Researcher: What surface of the target does this antibody Fv cover?

Modeller: It covers a patch of helix, strand and loop on a bacterial HxlR family transcriptional regulator. Arginines and acidic side chains crowd the surface, with a few nonpolar residues between them. The structures and outcomes here are all computed, and none comes from a binding measurement.

Researcher: These are the starting sequences.

Target: MTAARDLQLDTACPDTRALVEHVTSKWGVLVLLALRDRTMRWSELKREIAGVSEKMLIQSLQTLEADGLVLRTARPVVPPHVDYSLTDAGHEAVDLLAPLVFWAQQQVQG

Binder: VH: EVQLVQSGAEVKKPGSSVKVSCKASGYTFNKYRISWVRQAPGQGLEWMGEIDPEYDETYYAQKFQGRVTITADESTSTAYMELSSLRSEDTAVYYCARESLSPHVFEYWGQGTLVTVSS VL: NFMLTQPHSVSESPGKTVTISCTRSSGNIRQNSVQWYQQRPGSAPTTVIYRKKLRPSGVPDRFSGSIDSSSNSASLTISGLKTEDEADYYCQSLDQIAAVHVFGGGTKLTVL

The two are predicted to dock like this:
Amino acid sequence: MTAARDLQLDTACPDTRALVEHVTSKWGVLVLLALRDRTMRWSELKREIAGVSEKMLIQSLQTLEADGLVLRTARPVVPPHVDYSLTDAGHEAVDLLAPLVFWAQQQVQG
Amino acid sequence: EVQLVQSGAEVKKPGSSVKVSCKASGYTFNKYRISWVRQAPGQGLEWMGEIDPEYDETYYAQKFQGRVTITADESTSTAYMELSSLRSEDTAVYYCARESLSPHVFEYWGQGTLVTVSS
Amino acid sequence: NFMLTQPHSVSESPGKTVTISCTRSSGNIRQNSVQWYQQRPGSAPTTVIYRKKLRPSGVPDRFSGSIDSSSNSASLTISGLKTEDEADYYCQSLDQIAAVHVFGGGTKLTVL
Repeated sequence: MTAARDLQLDTACPDTRALVEHVTSKWGVLVLLALRDRTMRWSELKREIAGVSEKMLIQSLQTLEADGLVLRTARPVVPPHVDYSLTDAGHEAVDLLAPLVFWAQQQVQG
Repeated sequence: EVQLVQSGAEVKKPGSSVKVSCKASGYTFNKYRISWVRQAPGQGLEWMGEIDPEYDETYYAQKFQGRVTITADESTSTAYMELSSLRSEDTAVYYCARESLSPHVFEYWGQGTLVTVSS
Repeated sequence: NFMLTQPHSVSESPGKTVTISCTRSSGNIRQNSVQWYQQRPGSAPTTVIYRKKLRPSGVPDRFSGSIDSSSNSASLTISGLKTEDEADYYCQSLDQIAAVHVFGGGTKLTVL
């Protein structure tokens, strides 16, 4: 039995493939990495992630929240604002992604 | 290294106020939230509220709403907790704590400040 | 709003294993992170478990955390008990709806 068979990334597991696509997407990776070590507001994420449009950031946050990777906390202050943080599953995903990003950086640099 | 150093013990009369300080060092003060947690003698830990120093925004547990004021001074890297209309049941050790390791985890704690309310 | 309930006290002999429970009254224990803090007499709390099962650097691997969805609870397990483990232990989780941090009532561990 091979490791590829255990991963079940074919069409019989579309939910697994979709989740992999979401966490490895351009903006998904960057959102997850930005939230790794602290809670952030939407405006902080927009500022931290160079080049992301408001629309793309909103879509990425909604997708990751629906996946159970991002926790959205609405604070009852005036004016109201929303904090974003990782769920435990989100932290697990980032712990797996961070080595991959580091490996990719090393391949590009040399 | 991250350190939170609190002001010294206080003895207060009922009806007065107390203001406890928490001086932070070893990190960028305005990047992380500071919470206040109290512990009455022989009792458990009770979260009172928090401040986001970057935005000077505070958030209080319902029980303390109206009596507690949490502030921060970025220039001195110091957070403050003021509790008014003191009663004997407010006798407790008051801790400041910073989120660390991951959000919602209190990794760094001050040494605690005993506030005794007696007549 | 939910509460976290812990036994008031537990005791066990050196070298043995103890488990301290933390039961969430409503909602799902898996929904939010669970932390465990150790507090020795006269000292501030220190983290021994975060994100349900992870240990900070310097915490011995005889400390472990787990979740039981069927009883809606988290557990702290300390194996190979040492006299230095005698302390109060608190669980903690975020109430996402109320946007507040909830602590369990605390468990006094006595090592006899």

Modeller: H: and L: mark the binder's heavy and light chains, and target residues have no prefix. Numbering is sequential along each chain. Each trial edits the incumbent, the best design so far.

Researcher: The first trial combines H:R33N, L:K52S and L:A99S. H:R33, in CDR-H1, forms a salt bridge with D83 but lies near the positive R75. L:K52, in CDR-L2, pairs with D88, and L:A99, in CDR-L3, grazes T73 and A74. Is the variant worth synthesizing for tighter binding?

Modeller: Likely yes. Predicted binding is far better, and this becomes the incumbent. H:N33 has no steady target contact, L:S52 hydrogen-bonds to D88, and L:S99 hydrogen-bonds to R75 and rests against P76. Elsewhere, H:E57 gains contact with V77, and L:Q96 with T73. Relieving repulsion near R75 may help, but this trial cannot apportion credit.

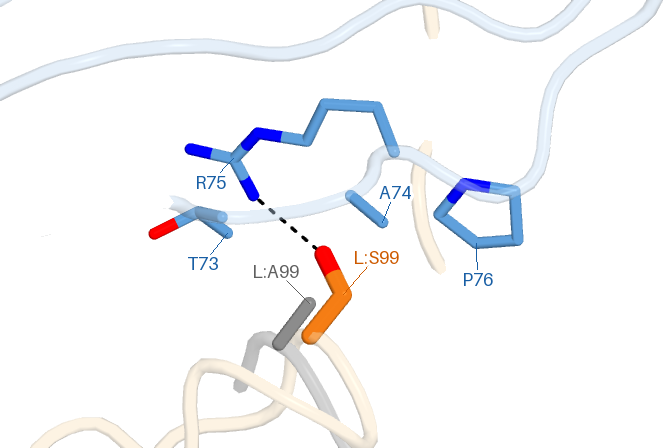
L:A99S beside T73, A74, R75 and P76, with the old side chain gray, the new one orange and target residues blue. In every panel, a dashed line is a polar contact in that particular model; a bond that most other predictions lack is treated as absent in the text.

Researcher: H:E57, in CDR-H2, forms a salt bridge with R41 and touches V77. How would you categorise H:E57R?

Modeller: As strongly affinity-reducing in the prediction, so the incumbent stays. The variant has no reliable placement, which leaves its contacts unknown. The charge reversal probably turns attraction to R41 into repulsion.

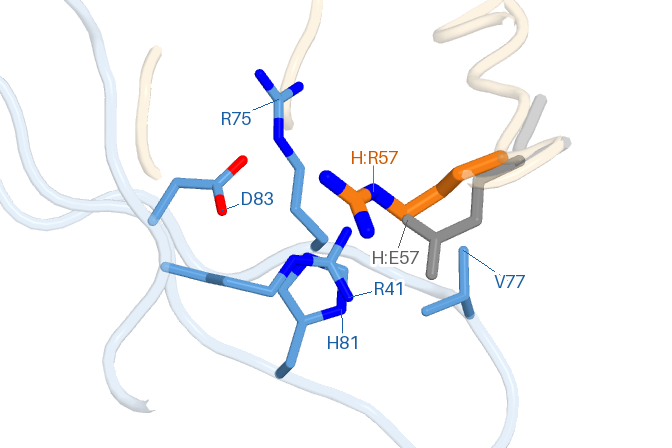
H:E57R laid onto the incumbent's pose, with R41, R75, V77, H81 and D83.

Researcher: L:R51, in CDR-L2, lies against H91 and hydrogen-bonds to it. Would L:R51L lose grip on the target?

Modeller: Yes, its modelled grip loosens greatly, and the arginine is kept. No dependable binding geometry emerges. Leucine is shorter and its side chain cannot hydrogen-bond, so reach or polarity may matter beside H91.

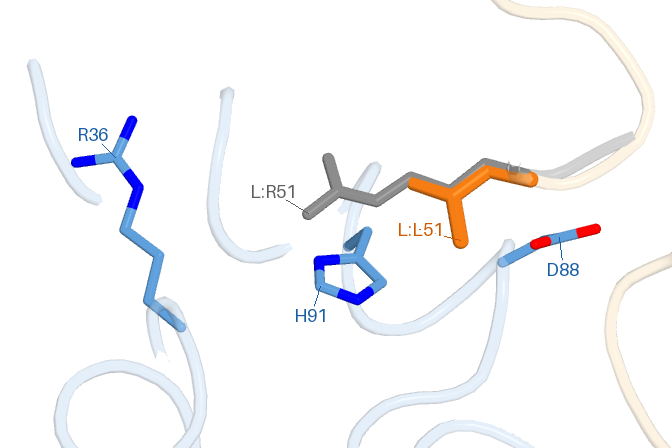
L:R51L laid onto the incumbent's pose, with R36, D88 and H91.

Researcher: Take H:E57D, L:S33A and L:R51S together. H:E57 meets R41 and V77, L:S33 in CDR-L1 hydrogen-bonds to D88, and L:R51 meets H91. Do these edits strengthen binding?

Modeller: No, predicted binding gets much weaker, and none is carried forward. The pose is uncertain. Aspartate shortens the reach toward R41, alanine removes the hydroxyl facing D88, and serine may fall short of H91. Any of these could contribute.

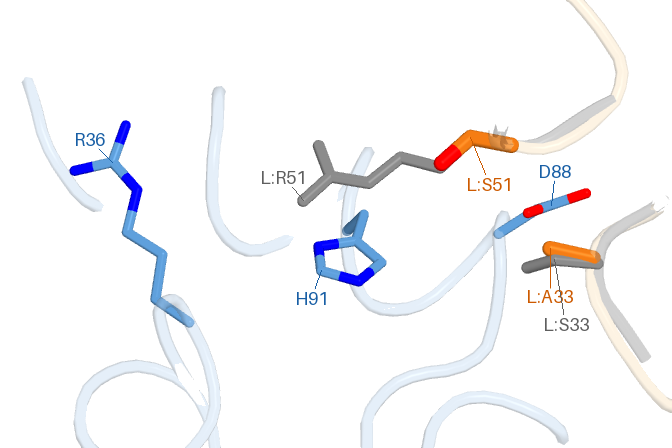
L:R51S and L:S33A laid onto the incumbent's pose, with R36, D88 and H91.

Researcher: L:N32, in CDR-L1, only brushes L71. Is L:N32V worth making for tighter binding?

Modeller: No, it is expected to bind far worse, so the incumbent stands. The complex cannot be modelled with confidence, and such a slight original contact does not explain the loss. Perhaps asparagine supports the loop's shape.

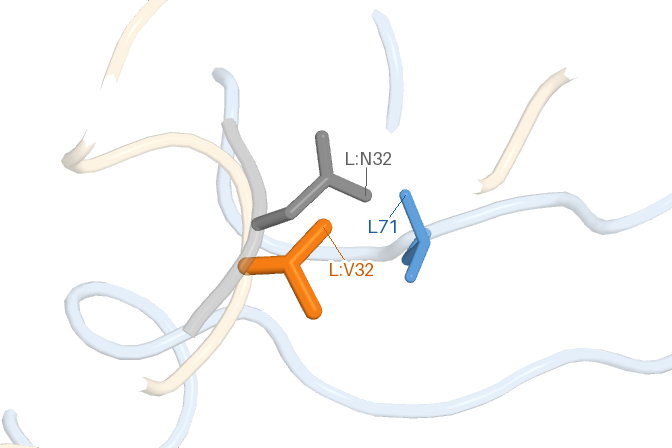
L:N32V beside L71.

Researcher: H:Y59, in CDR-H2, lies against R75 and V77. Does H:Y59Q enhance affinity, reduce it or leave it alone?

Modeller: It sharply reduces predicted affinity, and tyrosine remains. There is no trustworthy pose to inspect. A broad ring can cover both an arginine and a valine, which flexible glutamine probably does poorly.

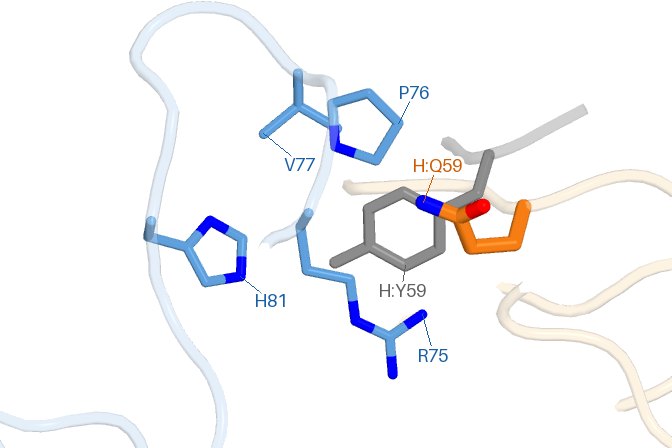
H:Y59Q with R75, P76, V77 and H81.

Researcher: L:S99 hydrogen-bonds to R75 and touches P76. Would L:S99A, a return to the starting residue, loosen the grip?

Modeller: No, the predicted grip tightens, making this the incumbent. L:A99 sits against P76 without the bond to R75. A methyl group may suit the proline ring, while serine's bond may not repay the cost of taking its hydroxyl out of water. The earlier gain therefore traces to H:R33N, L:K52S or both, and both are retained.

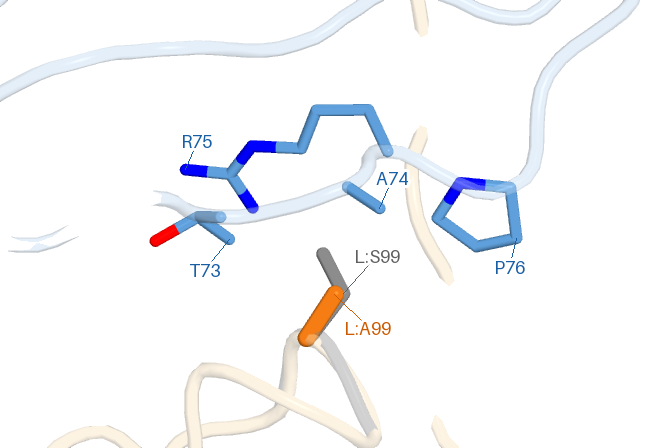
L:S99A with T73, A74, R75 and P76.

Researcher: Now consider L:S33R, L:S52H and L:Q96M. Both serines hydrogen-bond to D88, while L:Q96, in CDR-L3, lies along L71, R72 and T73. Does this combination strengthen binding?

Modeller: No, computed binding is far weaker, and the incumbent is unchanged. The binder finds no convincing position. Two bulky replacements could crowd D88, though their effects cannot be separated from each other or from the methionine's.

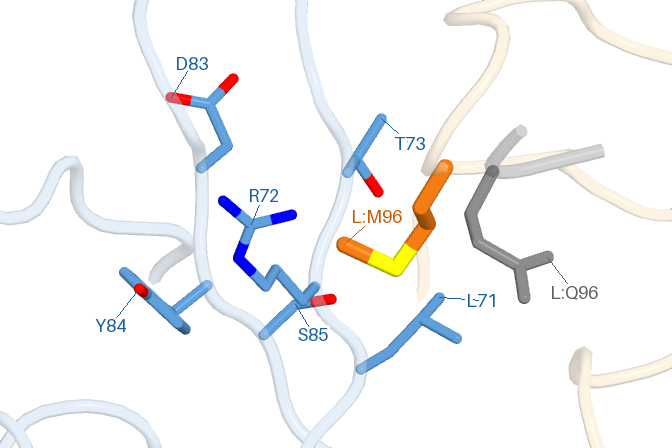
L:Q96M laid onto the incumbent's pose, with L71, R72, T73, D83, Y84 and S85.

Researcher: H:S102, in CDR-H3, touches R38 and hydrogen-bonds to H91. Is H:S102L worth synthesizing for higher affinity?

Modeller: No, it is predicted to bind worse, so serine stays. Leucine contacts D37 in place of those partners. Its neighbours suffer too: H:L101 loses a backbone hydrogen bond to T39, and H:H104 loses contact with T39. The extra bulk seems to displace the loop.

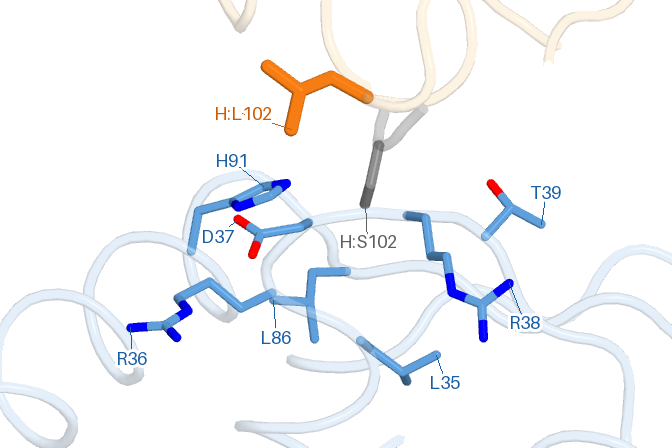
H:S102L with L35, R36, D37, R38, T39, L86 and H91.

Researcher: Back at H:Y59, which covers R75 and V77, which category does H:Y59K fall into?

Modeller: Strongly affinity-reducing, by the prediction, and it is set aside. Its placement is too doubtful to give contacts. Lysine may repel R75, but neutral glutamine also fares badly, so losing the ring is the simpler shared explanation.

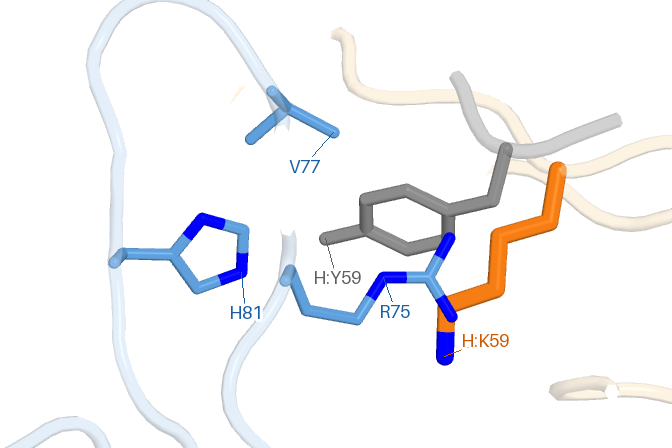
H:Y59K with R75, V77 and H81.

Researcher: L:S52 hydrogen-bonds to D88. Would the binder lose grip with L:S52N?

Modeller: Yes, the expected grip is much looser, and the incumbent holds. No clear bound arrangement appears. Asparagine can also donate a hydrogen bond, but its amide may not meet D88 with the geometry that serine's hydroxyl does.

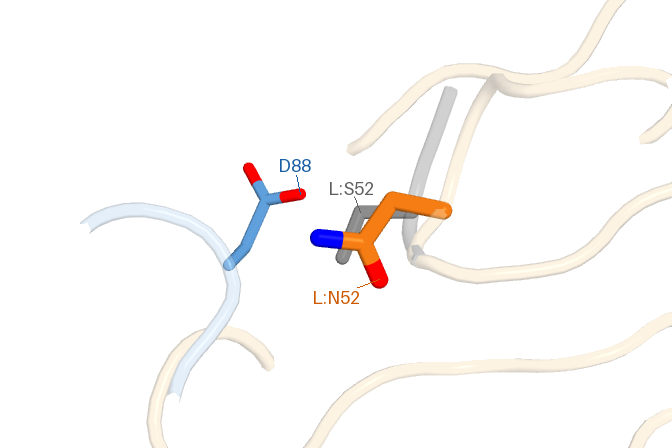
L:S52N beside D88.

Researcher: H:L101, in CDR-H3, leans on R38 and hydrogen-bonds to T39 through its backbone. Does H:L101N strengthen binding?

Modeller: No, predicted binding stays about the same, so leucine is kept. Asparagine preserves both the R38 contact and the bonding to T39. The position probably tolerates this swap because those bonds come from the main chain.

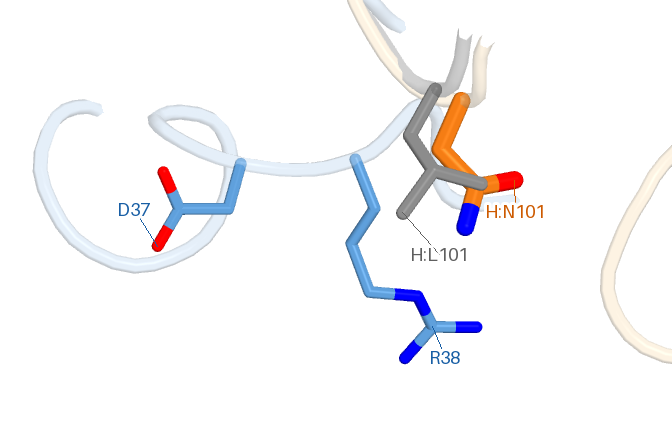
H:L101N with D37 and R38.

Researcher: L:N32 has just its glancing contact with L71. Is L:N32W worth making if I want a tighter binder?

Modeller: No, modelled binding is far worse, and asparagine stays. The pose is unreliable, and again the contacts offer no explanation. Valine and tryptophan differ greatly in size, which suggests that asparagine's polarity or backbone preferences matter here.

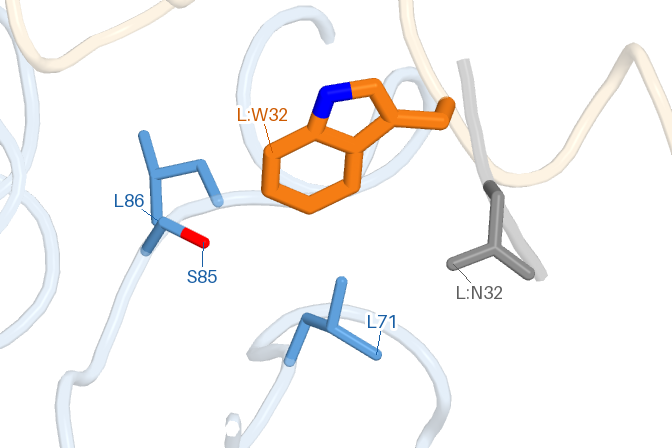
L:N32W with L71, S85 and L86.

Researcher: Another trial joins H:T58F, L:K53H and L:A99T. H:T58, in CDR-H2, skims V77, L:K53, in CDR-L2, forms a salt bridge with E92, and L:A99 rests on P76. How would you classify it?

Modeller: As affinity-reducing, with a large predicted loss, so all three are dropped. The bound geometry is unresolved. Mostly neutral histidine would give up the salt bridge, and the other edits add bulk, but no single cause is isolated.

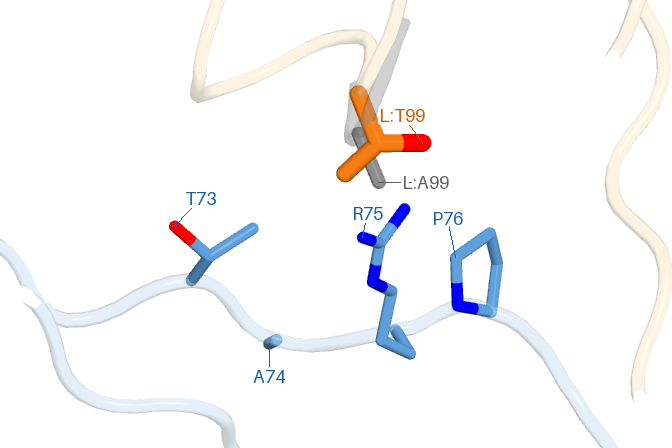
L:A99T with T73, A74, R75 and P76.

Researcher: L:Q96 lies along the target strand at L71, R72 and T73. Would L:Q96N lose grip?

Modeller: No, its computed grip tightens, and it becomes the incumbent. L:N96 still touches L71 and T73 and now hydrogen-bonds to the backbone of R72. Being one methylene shorter probably lines its amide up with the strand.

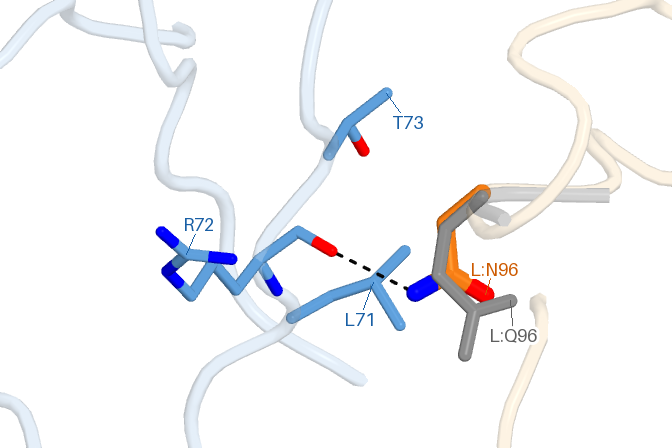
L:Q96N with L71, R72 and T73.

Researcher: Which design ranks best overall?

Modeller: The one carrying H:R33N, L:K52S and L:Q96N. It is predicted to bind far better than the start, and its interface is modelled with confidence.

Its sequence is: VH: EVQLVQSGAEVKKPGSSVKVSCKASGYTFNKYNISWVRQAPGQGLEWMGEIDPEYDETYYAQKFQGRVTITADESTSTAYMELSSLRSEDTAVYYCARESLSPHVFEYWGQGTLVTVSS VL: NFMLTQPHSVSESPGKTVTISCTRSSGNIRQNSVQWYQQRPGSAPTTVIYRSKLRPSGVPDRFSGSIDSSSNSASLTISGLKTEDEADYYCQSLDNIAAVHVFGGGTKLTVL

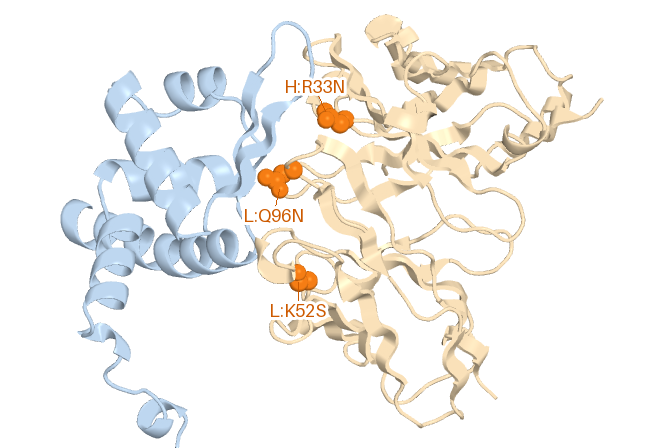
The whole final complex, with the target pale blue, the binder pale orange and the side chains that differ from the start as orange spheres.

Researcher: What does this target want from a binder?

Modeller: On the heavy chain, the predictions favor a glutamate at H:57 facing R41 and an aromatic ring at H:59 over R75 and V77. CDR-H3 meets R38 and T39 partly through its backbone, with leucine or asparagine acceptable at H:101 and a small serine preferred at H:102. A neutral H:33 may help, though it is never tested alone.

On the light chain, they favor arginine at L:51 against H91, serine at L:52 for D88, a short amide at L:96 for the R72 backbone and alanine at L:99 beside P76. L:N32 is best kept despite its slight contact. L:S33 and L:K53 also look worth keeping for D88 and E92, although that evidence comes from combined edits.

They argue against positive charge facing R41, losing the ring at H:59, and extra bulk at H:102 or around D88. An added hydrogen bond needs judging site by site, since it accompanies better predicted binding at L:96 and worse at L:99.